Substitutions in an antibody Fv against a YheE family protein

Target, a YheE family protein from Bacillaceae: MLTYFNIEKTLFKSQFSERYQFVLNYKGKDFKGLYHNGEIMWFNPQPLNSLKEKHFDKIESQVHKKMKAQLLH

Starting antibody Fv: VH: QVQLVQSGSELKKPGASVKVSCKASGYTFFDYGMNWVRQAPGQGLEWMGWINTVSGEPTYAQGFTGRFVFSLDTSVSTAYLQISSLKAEDTAVYYCARQPFLSSKDRDGPDFLDVWGQGTTVTVSS VL: DIQMTQSPSTLSASVGDRVTITCRASQSINYALAWYQQKPGKAPKLLIYKASNLQSGVPSRFSGSGSGTEFTLTISSLQPDDFATYYCQQNFDEPITFGQGTKLEIK

Computed backbone of the complex, before any changes:
Amino acid sequence: MLTYFNIEKTLFKSQFSERYQFVLNYKGKDFKGLYHNGEIMWFNPQPLNSLKEKHFDKIESQVHKKMKAQLLH
Amino acid sequence: QVQLVQSGSELKKPGASVKVSCKASGYTFFDYGMNWVRQAPGQGLEWMGWINTVSGEPTYAQGFTGRFVFSLDTSVSTAYLQISSLKAEDTAVYYCARQPFLSSKDRDGPDFLDVWGQGTTVTVSS
Amino acid sequence: DIQMTQSPSTLSASVGDRVTITCRASQSINYALAWYQQKPGKAPKLLIYKASNLQSGVPSRFSGSGSGTEFTLTISSLQPDDFATYYCQQNFDEPITFGQGTKLEIK
């Protein structure tokens, strides 16, 4: 379960390439990335460096869910 | 060919400024963060921080939050390190090094500093 | 901050020897460890990433192992070209930190 999830900023706003920079906290660690067209790109330090693959998959699933919920608005 | 080409060595006096360039070629600039690493004479490697090539936001290691500024010119795929108010202890080789961002579609690639610039020697002497 | 401690600081060996360099982290870093080679006057070169993966173009005589807090770099048959300083580096958490280096001297 994420302690928090926030969209920090929107990049290339109102463009075909619009991207959403997000931050989340998982068990006391912050992770940041970009969301674009249903795809996630993680910034350094990458979650797979510190998380087991099972937990990483759960986090990516939650990113998709939270982004879809916020973008439907 | 993937490469990072840095500007030439600099000899400076205390109190001056220097701006080191790091020009990237042969790859998609936005797929990698740009790190800066310092190596003082006879010493090991010291991470200074990185700049996010997508957002333009820098992250500085503790000790590098003052006189050191990372910046980008994305139109020419170039990262910059500027050091102001130079001190003798700033004498070092300064490296740029790229680090891949993690794509959810490619988890198995290298994720460390896989390509380095040749280094720029900054010498600060009175 | 995560401290990385290498041993030995200096290692002398002959061509053909098997050489092992050790890196210890002050806390578990899972597999988030890289090894770099640096020759005098040159930039570091990535050898091993994620503790045991060989970077493209690196000779197969180099290998890495370990997880958690203890890691090793092994050169199975030392060549003259392997004279260098070797650094480990963790990418588990910021700040990124390097070991102090191991200077490998060829007899």
């Amino acid at each position: 379960m994420l302690t928090y999830f926030n969209i920090e900023k929107t990049l290339f706003k109102s463009q075909f390439s619009e991207r959403y920079q997000f931050v989340l906290n998982y068990k006391g660690k912050d992770f940041k990335g970009l969301y674009h067209n249903g795809e996630i790109m993680w910034f350094n330090p990458q979650p797979l460096n510190s998380l087991k693959e099972k937990h990483f998959d759960k986090i990516e699933s939650q990113v998709h869910k939270k982004m879809k919920a916020q973008l439907l608005h | 060919q993937v490469q990072l080409v840095q500007s030439g060595s600099e000899l400076k006096k205390p109190g001056a400024s220097v701006k080191v360039s790091c020009k990237a070629s042969g790859y998609t600039f936005f797929d990698y963060g740009m790190n800066w690493v310092r190596q003082a004479p006879g010493q090991g490697l010291e991470w200074m921080g990185w700049i996010n090539t997508v957002s333009g936001e820098p992250t500085y290691a503790q000790g590098f939050t003052g006189r050191f500024v990372f910046s980008l010119d994305t139109s020419v795929s170039t990262a910059y390190l500027q050091i102001s108010s130079l001190k003798a202890e700033d004498t070092a080789v300064y490296y740029c090094a790229r680090q891949p961002f993690l794509s959810s579609k490619d988890r198995d690639g290298p994720d460390f500093l896989d390509v380095w610039g040749q280094g720029t020697t900054v010498t600060v002497s009175s | 901050d995560i401290q990385m401690t290498q041993s030995p600081s200096t290692l002398s060996a002959s061509v053909g020897d098997r050489v092992t360099i050790t890196c210890r982290a002050s806390q578990s870093i899972n597999y988030a460890l890289a090894w770099y080679q640096q020759k005098p006057g040159k930039a570091p070169k990535l050898l091993i990433y994620k503790a045991s993966n060989l970077q493209s173009g690196v000779p197969s005589r180099f290998s890495g192992s370990g997880s958690g807090t203890e890691f090793t770099l092994t050169i199975s048959s030392l060549q003259p070209d392997d004279f260098a300083t070797y650094y480990c580096q963790q990418n588990f958490d910021e700040p990124i930190t390097f070991g102090q280096g191991t200077k490998l001297e060829i007899k």

The site spans strands, a loop and a helical stretch of the target. A strand running from E39 to W42 leads into the F43 to Q46 loop, followed by helical residues including L48, N49, S50, F56 and the acidic E53, D57 and E60. Other strand residues, among them K9, Q21, K29 and L34, complete the surface. Numbering is sequential along each chain, rather than by an antibody convention. All structures here are predicted, and every change in binding is computed from them rather than measured. Each step starts from the best design so far, called the parent.

1. Heavy-chain K105→E comes with light-chain I29→L/N91→F/D93→S. In the parent, K105 of CDR-H3 forms a salt bridge with target E39. On the light chain, the N91 backbone hydrogen-bonds to target N49, while I29 and D93 only graze target N49 and K29, respectively. The combination is computed to be strongly unfavorable and is dropped. The variant cannot be placed reliably, so the reasons are inferred: a glutamate facing target E39 should be repelled, and a phenyl ring at light-chain 91 may crowd target N49.

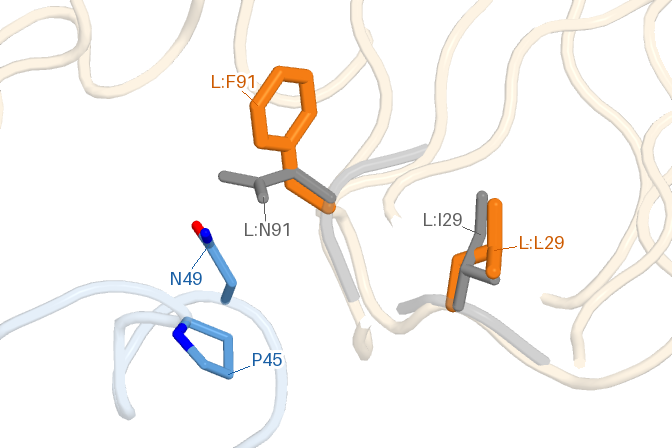
Light-chain I29→L/N91→F near target P45 and N49, with old side chains in gray, new ones in orange and target residues in blue. In every panel, a dashed line is a polar contact in that particular model; the description keeps to bonds found in a majority of the models.

2. Heavy-chain F30→S replaces a CDR-H1 ring that just brushes target M41. This substitution is computed to be favorable, and the variant becomes the parent. The serine lightly touches target R19 and M41. Farther away, heavy-chain D111 gains a hydrogen bond to target N49 and light-chain D93 a salt bridge to target K29, while heavy-chain L102 loses packing against target W42, L48 and F56. A small polar residue may suit this rim better than a largely unused ring, though the local contacts do not explain the gain.

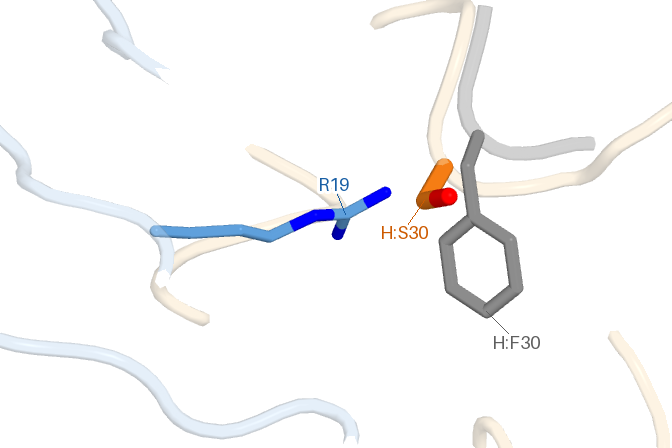
Heavy-chain F30→S with target R19.

3. Heavy-chain F101→L/L102→F/R107→S is paired with light-chain N30→Y. In CDR-H3, F101 rests on target M41 and F43, and L102 pairs its backbone with that of target W42 while touching Q46. Heavy-chain R107 lies against target L48 and F56 and forms salt bridges with E53, D57 and E60. Light-chain N30 hydrogen-bonds to the backbone of target N49. The computed effect is very unfavorable, and the parent stays. No dependable complex emerges. Taking the arginine from the acidic patch is a plausible cause, but it cannot be separated from the other changes.

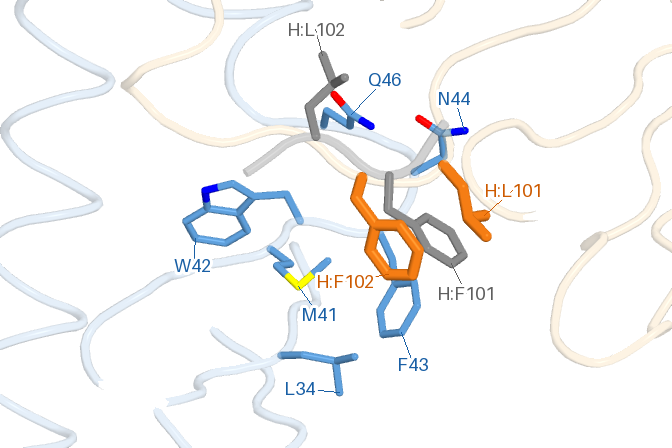
Heavy-chain F101→L/L102→F among target L34, M41, W42, F43, N44 and Q46.

4. Heavy-chain P100→E/F101→Y/L102→I alters consecutive CDR-H3 residues. The proline backbone hydrogen-bonds to target N44, the phenylalanine covers target M41 and F43, and the leucine meets target Q46 and the W42 backbone. Together they are computed to be unfavorable and are not kept. Tyrosine and isoleucine preserve their predecessors' contacts, and heavy-chain S104 gains a hydrogen bond to the backbone of target I40. The glutamate, however, loses the bond to target N44 and only skims that residue and Q46. Proline may help by holding the backbone in a suitable shape.

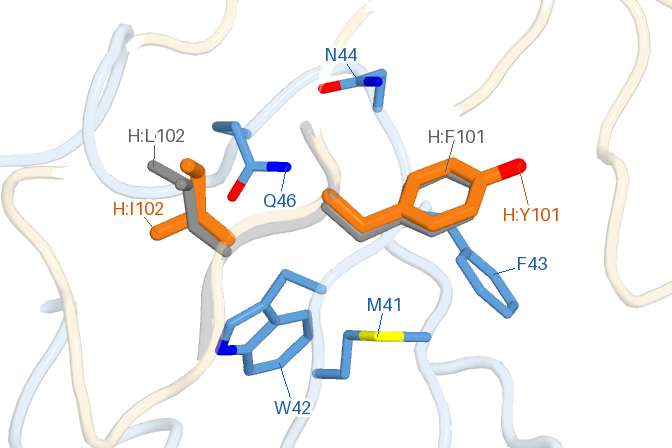
Heavy-chain F101→Y/L102→I beside target M41, W42, F43, N44 and Q46.

5. Heavy-chain P100→T accompanies light-chain I29→W/F92→L. The proline makes its backbone bond to target N44, light-chain I29 grazes target N49, and light-chain F92 sits against target N49 and S50. This step is computed to be highly unfavorable, leaving the parent in place. Its binding mode is uncertain. Loosening CDR-H3, forcing tryptophan into a usually inward-facing CDR-L1 position and removing the CDR-L3 ring could each contribute.

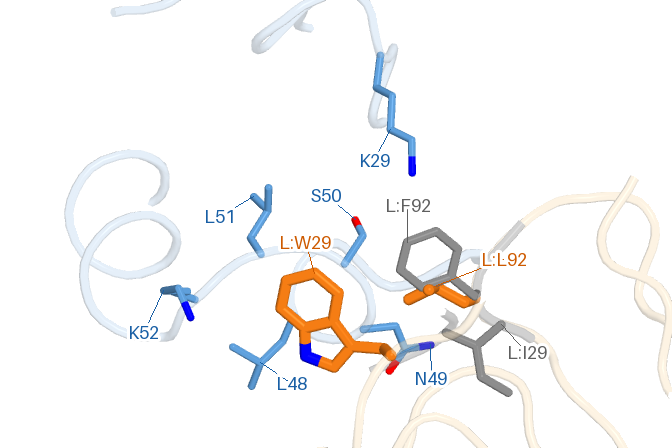
Light-chain I29→W/F92→L, overlaid on the parent's pose, with target K29 and L48 through K52.

6. Heavy-chain S55→N/D111→T joins light-chain Y31→V/F92→Y. Heavy-chain S55 scarcely reaches target K9 and Q21, while heavy-chain D111 contacts target Q46 and hydrogen-bonds to N49. Light-chain Y31 brushes target L48, and light-chain F92 rests on target N49 and S50. The set is computed to be favorable and is carried forward. The asparagine now hydrogen-bonds to target Q21, the threonine keeps the packing on Q46, the new tyrosine lies on S50, and the valine has no lasting contact. Heavy-chain E57 gains a salt bridge to target K9, and heavy-chain L102 regains target W42 and L48, although heavy-chain P100 and light-chain N30 lose their hydrogen bonds. Asparagine's longer reach is an attractive explanation, but the credit belongs to the group.

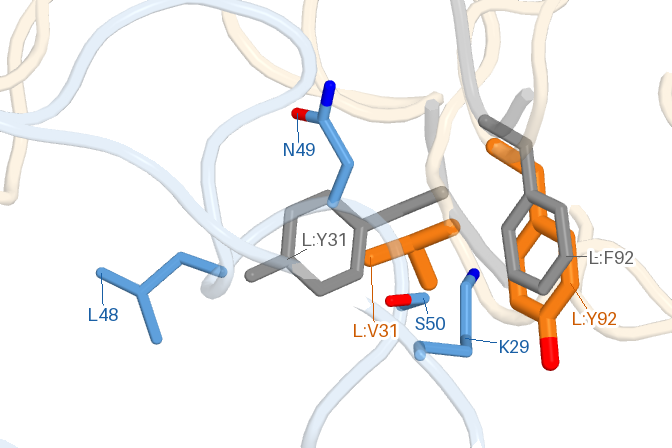
Light-chain Y31→V/F92→Y with target K29, L48, N49 and S50.

7. Heavy-chain N52→G removes a CDR-H2 side chain that leans on target F43. On its own it is computed to be strongly unfavorable, so the asparagine stays. The variant has no trustworthy placement on the target. Glycine probably leaves a gap beside the target's ring and may also make CDR-H2 too flexible.

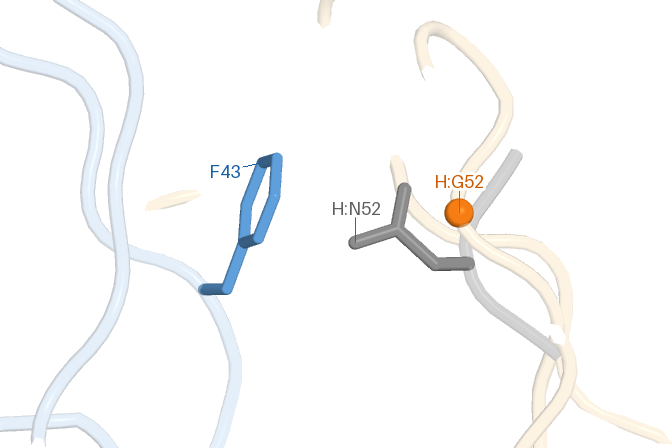
Heavy-chain N52→G beside target F43.

8. Heavy-chain D31→K/Q99→I comes with light-chain Y92→F. The aspartate glances off target M41, the glutamine packs against target N44, and the tyrosine against target S50. The result is computed to be about neutral, and the parent is retained. The lysine finds no steady partner and the isoleucine hardly reaches target N44. The phenylalanine keeps target S50 and adds a backbone hydrogen bond to K29, while heavy-chain L102 loses packing on target W42, L48 and F56. Either gains and losses cancel, or these contacts carry little weight.

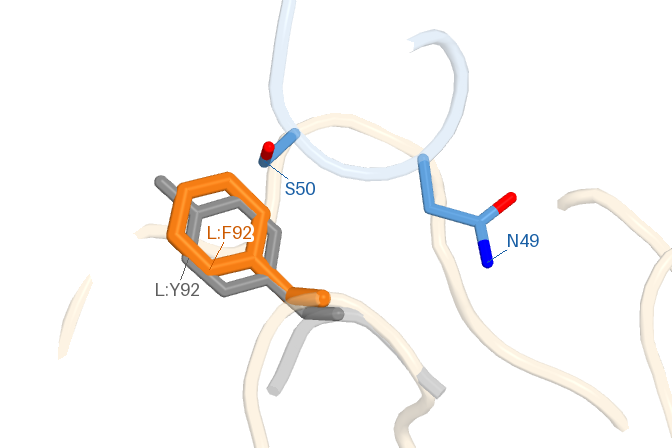
Light-chain Y92→F with target N49 and S50.

9. Heavy-chain S30→T/N52→L/L102→F changes each heavy-chain CDR. The serine grazes target M41 and the asparagine contacts target F43. The leucine, besides its backbone bond, nestles among target W42, Q46, L48 and F56. The variant is computed to be unfavorable and is set aside. The new leucine and phenylalanine keep the old contacts, and the threonine brushes target R19. Around them, heavy-chain W50 shifts from target N44 to F43, heavy-chain V54 from target F43 to L11, and heavy-chain E57 gains a hydrogen bond to target Q21. Heavy-chain S104 loses its backbone pairing with target I40. The cost may lie in these rearrangements.

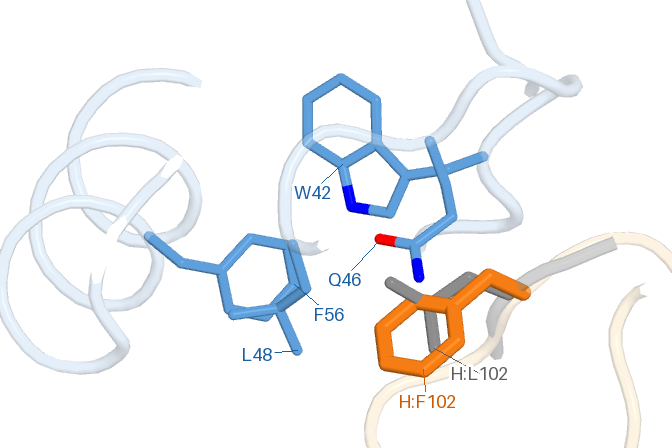
Heavy-chain L102→F among target W42, Q46, L48 and F56.

10. Heavy-chain L102→F/T111→D is combined with light-chain Y92→F/E94→K. The leucine occupies the patch around target W42 and F56, while the threonine, tyrosine and glutamate lie against target Q46, S50 and P45, respectively. Binding is computed to be essentially unchanged, and the parent stands. Both phenylalanines preserve the packing, with the light-chain one adding a backbone bond to target K29. The aspartate hydrogen-bonds to target Q46, and the lysine rests on P45. Heavy-chain P100 regains its bond to target N44 as heavy-chain W50 leaves it. Heavy-chain S104 trades backbone pairing with target I40 for contacts with F56 and E60, and heavy-chain R107 loses its bridge to target E60. Phenylalanine at heavy-chain 102 thus seems tolerable in this company, perhaps through compensation.

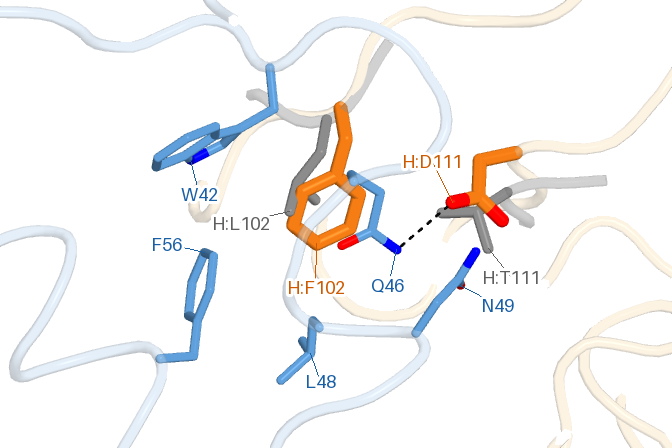
Heavy-chain L102→F/T111→D with target W42, Q46, L48, N49 and F56.

11. Heavy-chain S30→F/N55→T goes with light-chain D93→G/E94→K. The serine skims target M41, the asparagine hydrogen-bonds to target Q21, the aspartate forms a salt bridge with target K29, and the glutamate touches target P45. This step is computed to be very unfavorable and is discarded. The threonine packs on target F43 instead of bonding to Q21, and the restored phenylalanine still only grazes M41. Both light-chain positions disengage, and heavy-chain E57 loses its bridge to target K9. Losing polar contacts on both chains probably adds to the cost of reversing step 2.

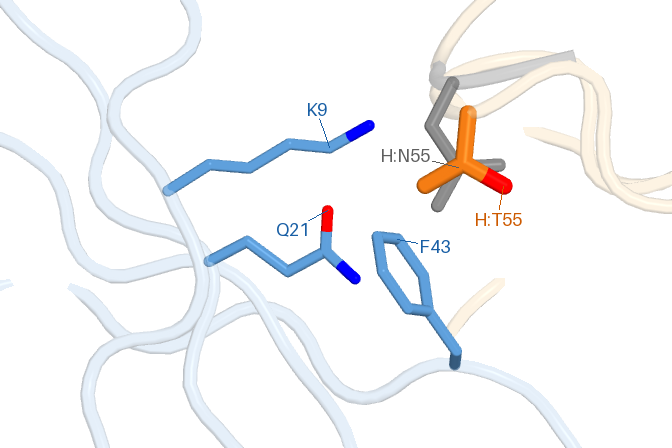
Heavy-chain N55→T near target K9, Q21 and F43.

12. Heavy-chain L102→V/S103→F is paired with light-chain E94→P. The leucine contacts target W42, Q46, L48 and F56, the serine just reaches target I40, and the glutamate lies on target P45. The computed change is unfavorable, so the parent remains. Valine keeps the backbone bond to target W42 but packs only on Q46. The phenylalanine finds target M41 and the proline retains P45, while heavy-chain K105 loses its salt bridge to target E39. Valine may be too short for the patch, and the neighboring ring may displace the loop.

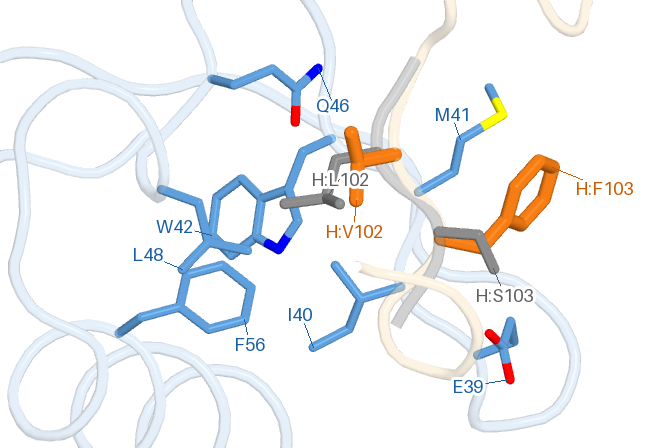
Heavy-chain L102→V/S103→F with target E39 through W42, Q46, L48 and F56.

13. Light-chain N91→Y changes the residue whose backbone hydrogen-bonds to target N49. It is computed to be highly unfavorable and is not adopted. No reliable complex is predicted. Although the original bond uses the backbone, the side chain evidently matters, probably because there is little room for a ring. That would also fit the phenylalanine in step 1.

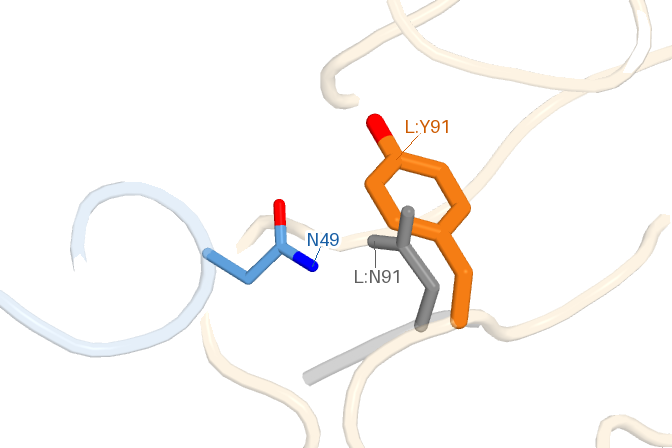
Light-chain N91→Y beside target N49.

14. Light-chain Y92→W enlarges the ring lying against target S50. The substitution is computed to be unfavorable, and tyrosine is kept. Tryptophan covers target N49 as well as S50 and makes a backbone hydrogen bond to K29, so the contacts do not account for the result. Its bulk may carry a cost in loop geometry.

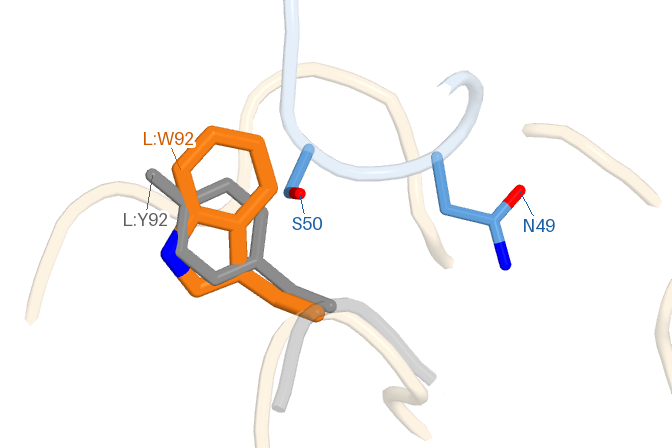
Light-chain Y92→W with target N49 and S50.

15. Heavy-chain D31→Y/F112→Y accompanies light-chain E94→Q. The aspartate brushes target M41, the phenylalanine has no persistent target contact, and the glutamate rests on target P45. This combination is computed to be favorable and becomes the parent. Heavy-chain Y31 and Y112 only graze target M41 and N49, respectively, the glutamine stays on target P45, and heavy-chain S104 gains packing against target I40. These small shifts explain little. Removing acidic groups that lack a charged target partner may make it easier to shed water on binding, but no substitution is isolated.

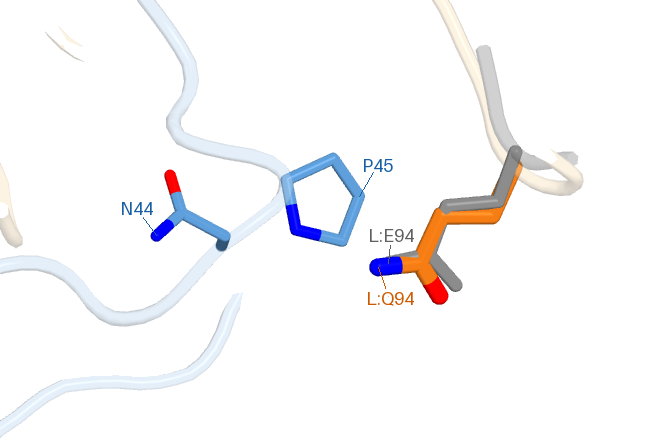
Light-chain E94→Q near target N44 and P45.

The best design overall comes from step 15 and is computed to be far more favorable than the start. It carries heavy-chain F30→S/D31→Y/S55→N/D111→T/F112→Y and light-chain Y31→V/F92→Y/E94→Q, and its interface is predicted with confidence.

Final design: VH: QVQLVQSGSELKKPGASVKVSCKASGYTFSYYGMNWVRQAPGQGLEWMGWINTVNGEPTYAQGFTGRFVFSLDTSVSTAYLQISSLKAEDTAVYYCARQPFLSSKDRDGPTYLDVWGQGTTVTVSS VL: DIQMTQSPSTLSASVGDRVTITCRASQSINVALAWYQQKPGKAPKLLIYKASNLQSGVPSRFSGSGSGTEFTLTISSLQPDDFATYYCQQNYDQPITFGQGTKLEIK

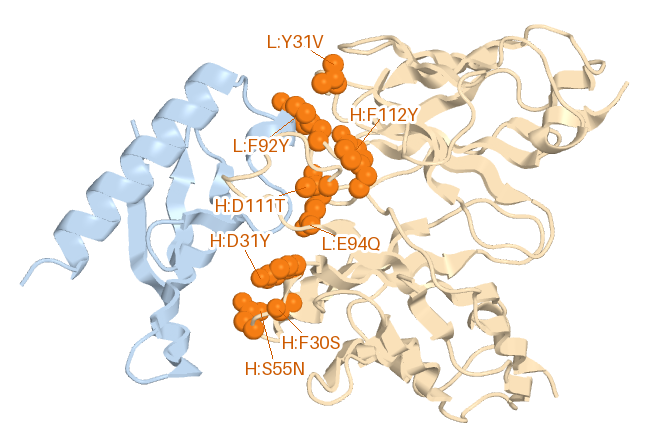
The whole final complex, with the target in pale blue, the binder in pale orange and side chains that differ from the start as orange spheres.

The predictions favor a binder whose CDR-H3 pairs with the target strand, using the backbones of heavy-chain L102 and S104 against target W42 and I40. Around that pairing, the best design keeps heavy-chain P100 at target N44, an aromatic heavy-chain 101 over target M41 and F43, and leucine at heavy-chain 102, where phenylalanine can fit but shows no advantage. Positive side chains meet the target's acids, with heavy-chain K105 facing E39 and heavy-chain R107 facing E53, D57 and E60. These preferences are inferred from contacts and grouped substitutions.

Single substitutions give the clearest guidance. The predictions prefer serine to phenylalanine at heavy-chain 30, asparagine to glycine at heavy-chain 52 beside target F43, compact asparagine to tyrosine at light-chain 91 beside target N49, and tyrosine to tryptophan at light-chain 92 on target S50. With less certainty, they favor polar partners around the rim: heavy-chain N55 for target Q21, light-chain D93 for target K29, and neutral light-chain Q94 on target P45. They argue against removing the positive charges or heavy-chain P100 from CDR-H3, stripping away the side chain at heavy-chain 52, and adding large rings at light-chain 91 or extra bulk beyond tyrosine at 92.